Target, a bacterial nuclear transport factor 2 family protein: MRRVTMVIAICTMLVAETKTAAGQSQETQVMEAVQQVFDGMRAADPAMVAAVFAENARFAVVRSRDGLSEISTPSVAEWIGAIGESGGSWDEQVYEVDIQIDENISSAWVPYTFYLEGVISHCGVNSIELLLNGDHWEITQLSDTRRSEDCPDPLGIR

Starting design, a 64-residue minibinder: SEELKEKVIEKVEKLFEKAAKSGKGEKFLLILENFIERNKDMDEEDFFKKLDIQLKLIEFNLLR

Modelled complex:
Amino acid sequence: MRRVTMVIAICTMLVAETKTAAGQSQETQVMEAVQQVFDGMRAADPAMVAAVFAENARFAVVRSRDGLSEISTPSVAEWIGAIGESGGSWDEQVYEVDIQIDENISSAWVPYTFYLEGVISHCGVNSIELLLNGDHWEITQLSDTRRSEDCPDPLGIR
Amino acid sequence: SEELKEKVIEKVEKLFEKAAKSGKGEKFLLILENFIERNKDMDEEDFFKKLDIQLKLIEFNLLR
């Protein structure tokens, strides 16, 4: 009785420990993929950013102009290339990230303020779709809104 | 070169006019001032090459 109970407790503890130690939660993995985009932008490191985008990933930018919604679809590859040319002038600060996951699909709702040379350029929300490809999450769609007024200023001092 | 410098200065003037029409003239000038301060010790030719690139990126991020 005592030896069986100890073996069960050890197995339970080992399974729990190895599961926790072997892998992050899916929410943490998705959050890290999302953060890698903004960390790579800040570092002017296009390879860091490219690593979390799917090969055929797509952008959409949506803004209101004269009361009408306008959509543009800039190239992901060109945008990633521009990160390498930014000279460290790009800083996208994100906050209050909300992640939803169903097994191998996820979405992230990512409010942001974009600083260009330390000046607030615009803000909005990134709506991000991610898919689990093998053992890593990759972004397949990133849509964002853009406005230049009433932006949150999380840096304050910059 | 003098030709590059004149070309880039003309782009600055055009882009400022576009920014001002969009109510973003003050932001454009502040961004440009910060860029200049961060790069003021650079060789003049390299500075204008970098500014030429930066103007394209400012238009994309601020004005599009």

Binder helix 2 lies along target L116, E117 and V119, with binder R38 forming a salt bridge to E117. Helix 3 meets the target aromatics W79, W90 and F114, and the binder's C terminus reaches target R63 and R65. All structures and outcomes here are predictions from a structural model, plausible but never measured.

Each mutant is made from the best design so far, called the reference, and compared with it. Substitutions are always in the binder.

## Mutant 1: I58K, F60E

In the model, the I58K/F60E mutant looks like neither a better nor a worse binder than the reference. The charged side chains give up hydrophobic contacts with target L116, P74 and W79. The pose shifts, however, and new contacts such as binder L63 against target W90 may compensate. The starting design stays.

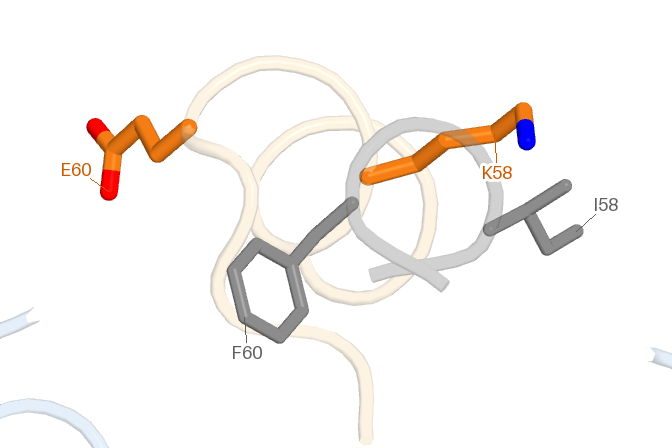
F60E and I58K, with the old binder laid onto the new pose, old side chains gray and new ones orange; target residues, otherwise blue, are too distant to appear. Throughout, dashed lines are the polar contacts of just the one model drawn; the text goes by what most predictions agree on, which may be fewer bonds.

## Mutant 2: K24H, I31V

Prediction for K24H/I31V: probably a neutral change, and not kept. Valine preserves isoleucine's contacts with target L116, E117 and V119. H24 removes a positive charge near target R63, without evident benefit.

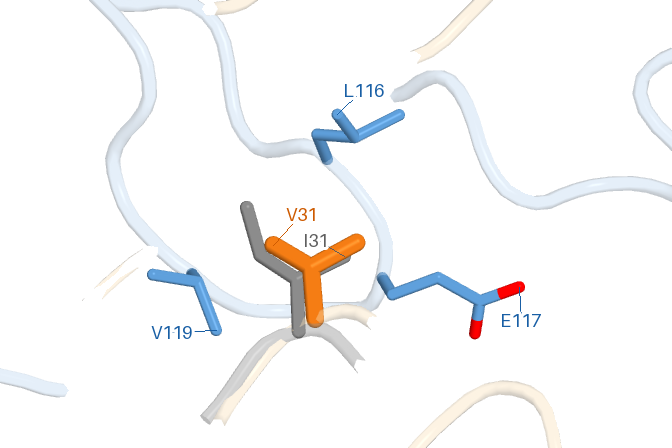
I31V beside target L116, E117 and V119.

## Mutant 3: L30A, L57H

The predicted binding outcome for L30A/L57H, against the reference, is a large gain. H57 keeps leucine's contacts with target E85, S86 and W90, adds A82, and hydrogen-bonds to W90. A30 draws back from target V119, while binder Q54 gains a hydrogen bond to target E117. A ring that both packs and hydrogen-bonds plausibly suits this partly polar patch, though neither substitution is tested alone. Both enter the reference.

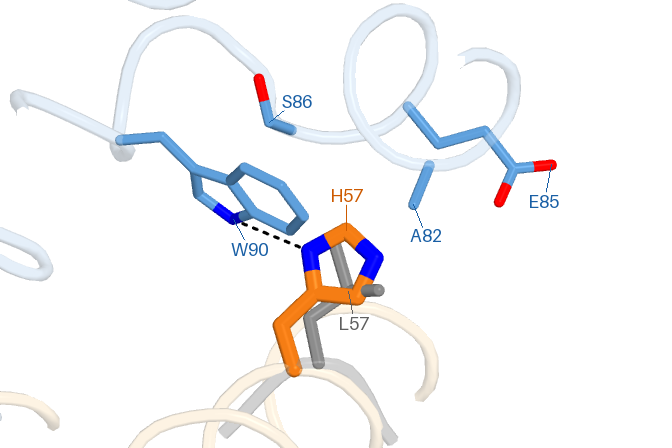
L57H among target A82, E85, S86 and W90.

## Mutant 4: K27R, F35N, F60L

The K27R/F35N/F60L mutant is predicted to bind far worse than the reference and is dropped. R27 still bonds to the target backbone and N35 hydrogen-bonds to target E117, but L60 no longer reaches target W79. Losing that hydrophobic contact may contribute, although mutant 1 tolerates it in a shifted pose.

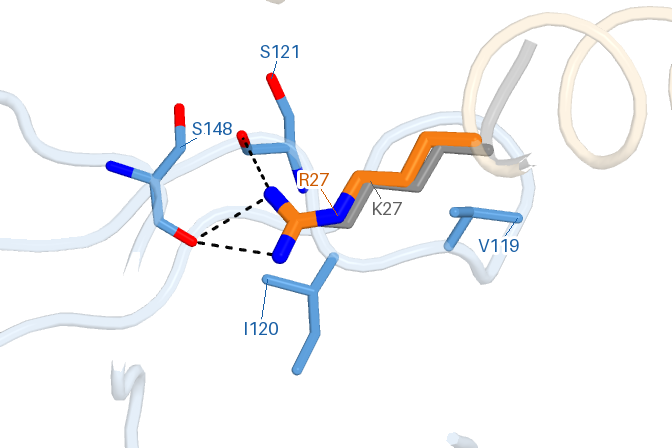
K27R with target V119, I120, S121 and S148.

## Mutant 5: I31E, F35N, N61K

Prediction for I31E/F35N/N61K: probably a far worse binder. It cannot be placed reliably, so its contacts are unknown. In the reference, which stays, I31 touches target L116 and V119, and N61 touches target F114. Charges may be poorly tolerated against these nonpolar groups.

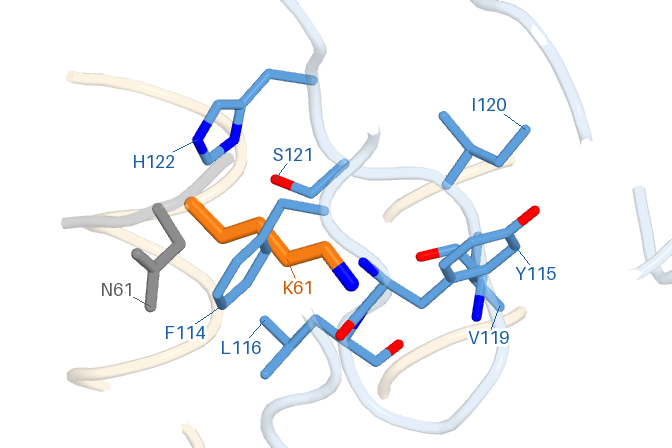
N61K, laid onto the earlier pose, near target F114, S121 and H122.

## Mutant 6: R38N, Q54K

Against the reference, the computed outcome for R38N/Q54K is a loss, and neither is kept. The short N38 gives up arginine's salt bridge to target E117 and its hydrogen bond to the G87 backbone. K54 forms its own bridge to E117, apparently an insufficient replacement.

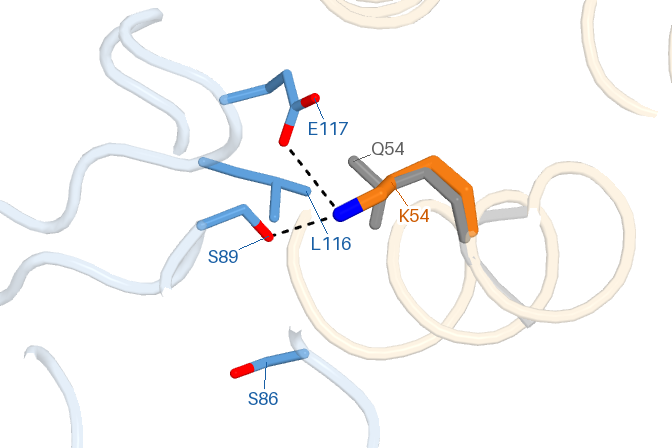
Q54K with target S86, S89, L116 and E117.

## Mutant 7: K27H, I53W, F60M

In the model, K27H/I53W/F60M looks like a far worse binder and is discarded. The replaced residues contact target V119, E85 and W79, respectively, and K27 also bonds to the target backbone. With no dependable pose for the mutant, contacts cannot explain the loss.

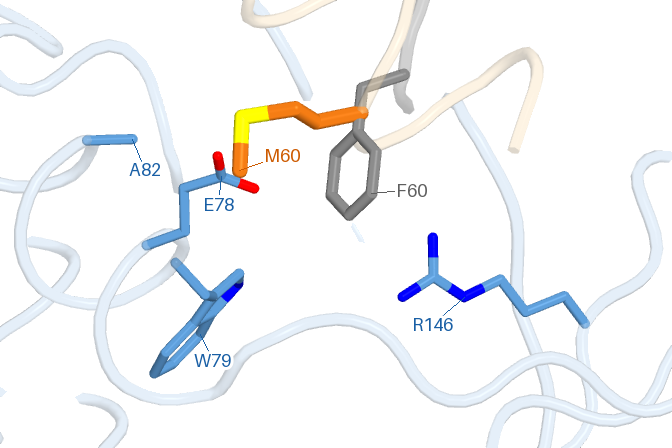
F60M with target E78, W79, A82 and R146.

## Mutant 8: K27R, H57L, R64L

Prediction for K27R/H57L/R64L: probably a worse binder, so the reference holds. L57 still rests against target W90, but its side chain cannot hydrogen-bond. Binder Q54 also loses its bonds to target S89 and E117. R27 adds a bond to the backbone of target S121, and L64 makes no lasting contact.

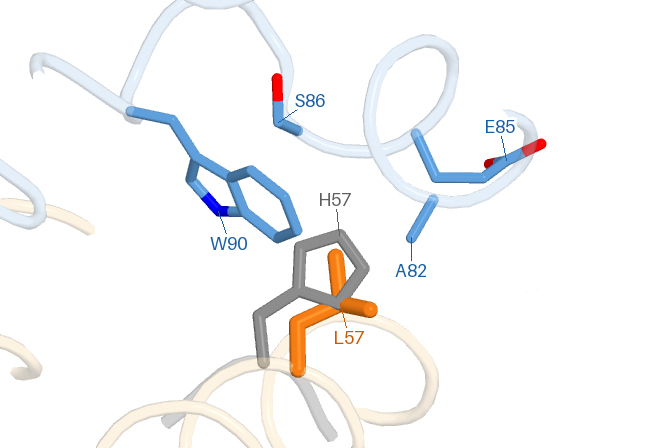
H57L beside target A82, E85, S86 and W90.

## Mutant 9: K27Q, R38Y

The expected binding outcome for K27Q/R38Y is a large loss relative to the reference, which stays. Q27 keeps the bond to the backbone of target I120 but loses the one to S148. Y38 lies against target E117 without a salt bridge. As in mutant 6, the loss of arginine's charge and reach may matter.

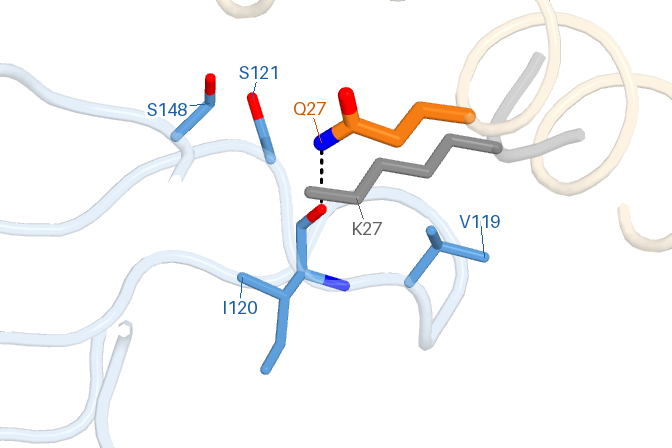
K27Q with target V119, I120, S121 and S148.

## Mutant 10: H57L, R64Q

The H57L/R64Q mutant is modelled as a worse binder and is not kept. Q64 makes a backbone hydrogen bond with target R63, but position 57 loses its bond to target W90, and binder F60 leaves target W79. Both mutants that restore leucine fare worse, suggesting that histidine contributes to the gain in mutant 3.

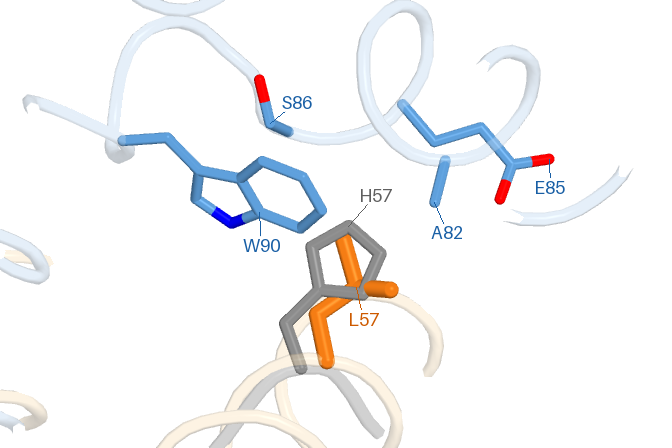
H57L among target A82, E85, S86 and W90.

## Mutant 11: K24Y, I53A

Prediction for K24Y/I53A: probably a far worse binder, and discarded. Y24 gains contact with target S148 and a hydrogen bond to E149, while A53 nearly lets go of target E85. Binder H57 also loses its bond to target W90, so disruption along helix 3 may outweigh the additions.

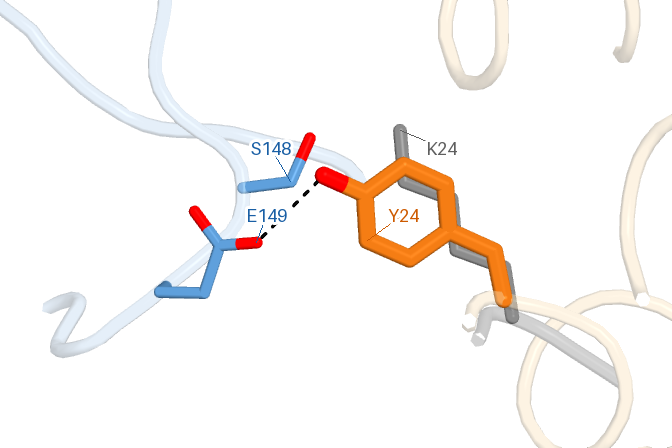
K24Y beside target S148 and E149.

## Mutant 12: F35A, F60M, R64D

Compared with the reference, the predicted outcome for F35A/F60M/R64D is a gain. Where F60 meets only target W79, the flexible M60 also reaches A82 and W90. A35 still touches target E117, and binder K50 gains a bond to the backbone of target E85. D64 only grazes target R63 and R65, but may ease charge repulsion. The credit cannot be divided, and F60M also appears in the unfavorable mutant 7. All three substitutions enter the reference.

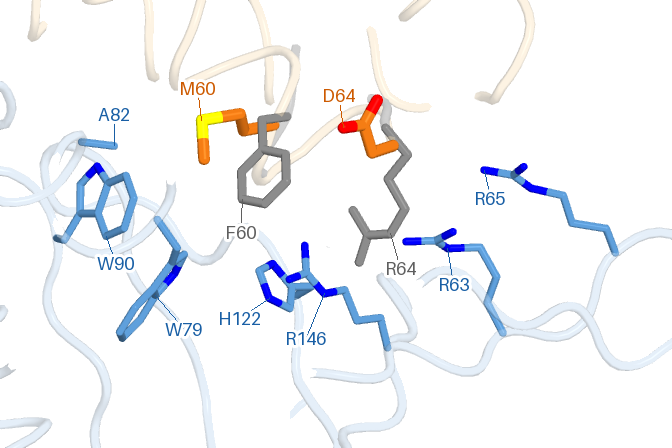
F60M and R64D with target R63, R65, W79, A82 and W90.

## Mutant 13: K27R, I58F

In the model, K27R/I58F looks like a worse binder than the new reference and is dropped. R27 trades a bond to the backbone of target I120 for one to S121. F58 touches target E117 as well as L116, but binder H57 loses its bond to target W90, perhaps displaced by its bulkier neighbor.

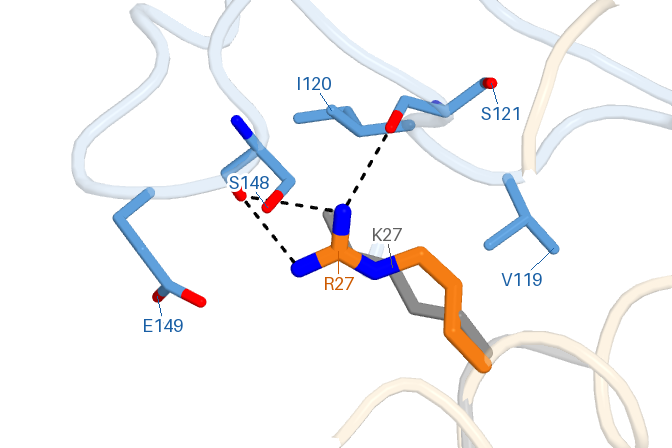
K27R near target I120, S121 and S148.

## Mutant 14: K24L, K27R

Prediction for K24L/K27R: probably a neutral change, leaving the reference in place. Position 24 remains at the fringe, by target S148, and R27 again bonds to the backbone of target S121 and S148. Arginine seems tolerable here, which points toward the accompanying substitutions in the earlier K27R losses.

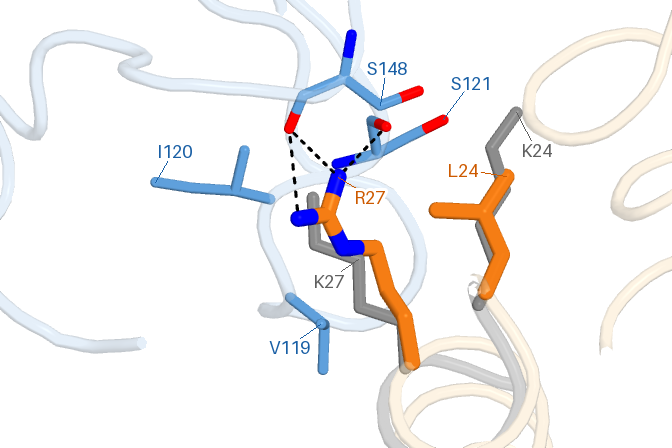
K27R and K24L with target V119, I120, S121 and S148.

## Mutant 15: I31W, H57F, M60I

The computed binding outcome for I31W/H57F/M60I is a large loss, and the reference stays. No reliable pose emerges, so explanations are tentative. F57 cannot make histidine's bond to target W90, W31 may crowd target L116 and V119, and branched I60 may fit less readily than methionine.

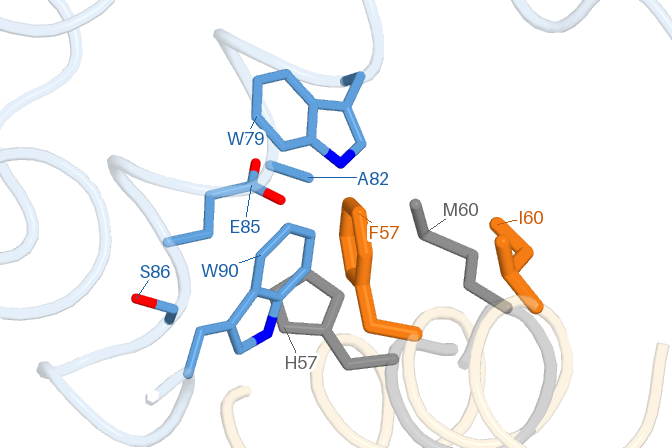
H57F and M60I, laid onto the earlier pose, near target W79, A82, E85 and W90.

## Mutant 16: N34I, R38N, I53Y

The N34I/R38N/I53Y mutant is predicted to bind far worse and is set aside. I34 cannot keep asparagine's bond to the backbone of target E117. N38 hydrogen-bonds to E117 but loses the salt bridge and the bonds to target S86 and G87. Y53's contact with target E85 apparently cannot offset this thinner polar network.

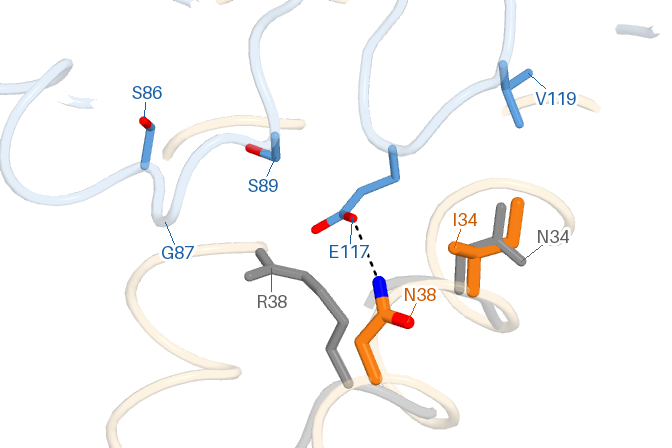
R38N and N34I with target S86, G87 and E117.

## Mutant 17: L63S, D64E

Prediction for L63S/D64E: probably a worse binder, and not kept. Both positions only brush target arginines, before and after. Binder R38 loses its bond to target G87, but the local contacts do not explain the result.

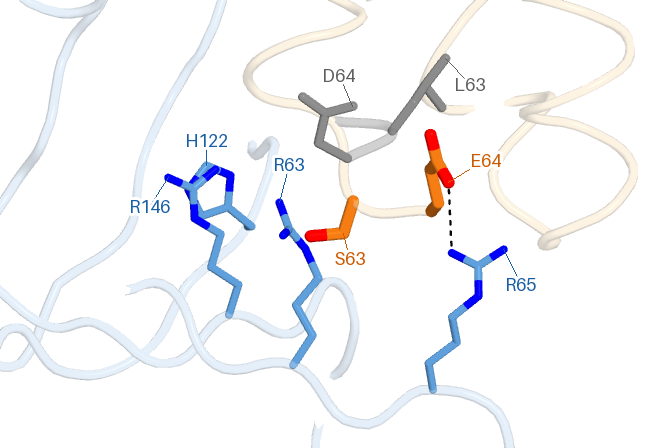
D64E and L63S, with the old binder laid onto the new pose, near target R63, R65 and R146.

## Mutant 18: I58V, L62S

Against the reference, the predicted outcome for I58V/L62S is a large loss. V58 scarcely reaches target L116, and S62 gives up leucine's contact with target S121. Reduced packing is a plausible cause, though mutant 1, in its shifted pose, loses the L116 contact without penalty.

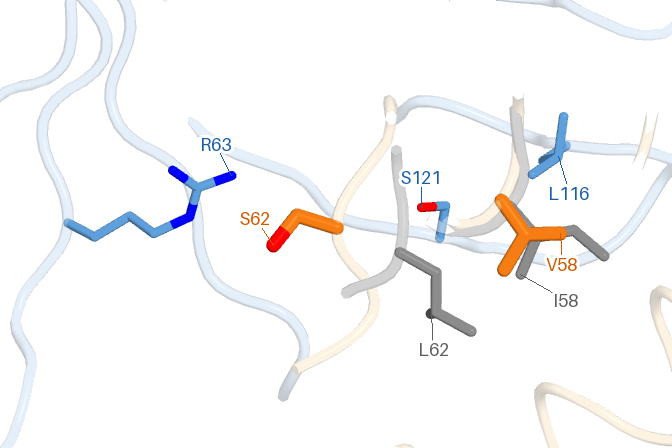
L62S and I58V with target R63, L116 and S121.

## Final design

The best design is mutant 12, which carries L30A, F35A, L57H, F60M and R64D. It has a confidently modelled interface and is predicted to bind far better than the starting design.

Final sequence: SEELKEKVIEKVEKLFEKAAKSGKGEKFLAILENAIERNKDMDEEDFFKKLDIQLKHIEMNLLD

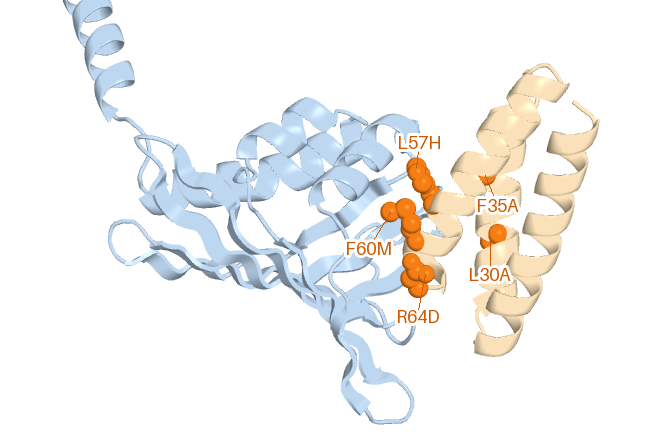
The final complex, with the target pale blue, the binder pale orange and side chains that differ from the start as orange spheres.

## What the target wants

On binder helix 2, the predictions favor lysine or arginine at 27 to bond with the target backbone, and isoleucine or valine at 31 against target L116 and V119. They also favor N34 and R38 as polar partners for target E117. Alanine appears sufficient at 30 and 35.

On helix 3, they favor histidine at 57 to pack and hydrogen-bond with target W90, and methionine at 60 to span target W79, A82 and W90. Binder I58, N61 and L62 complete the interface against target L116, F114 and S121.

Because substitutions come in groups, these preferences are inferences. The predictions favor designs that avoid replacing R38, putting a purely nonpolar residue at 57, adding charge or bulk at 31, or shrinking 58 and 62 together.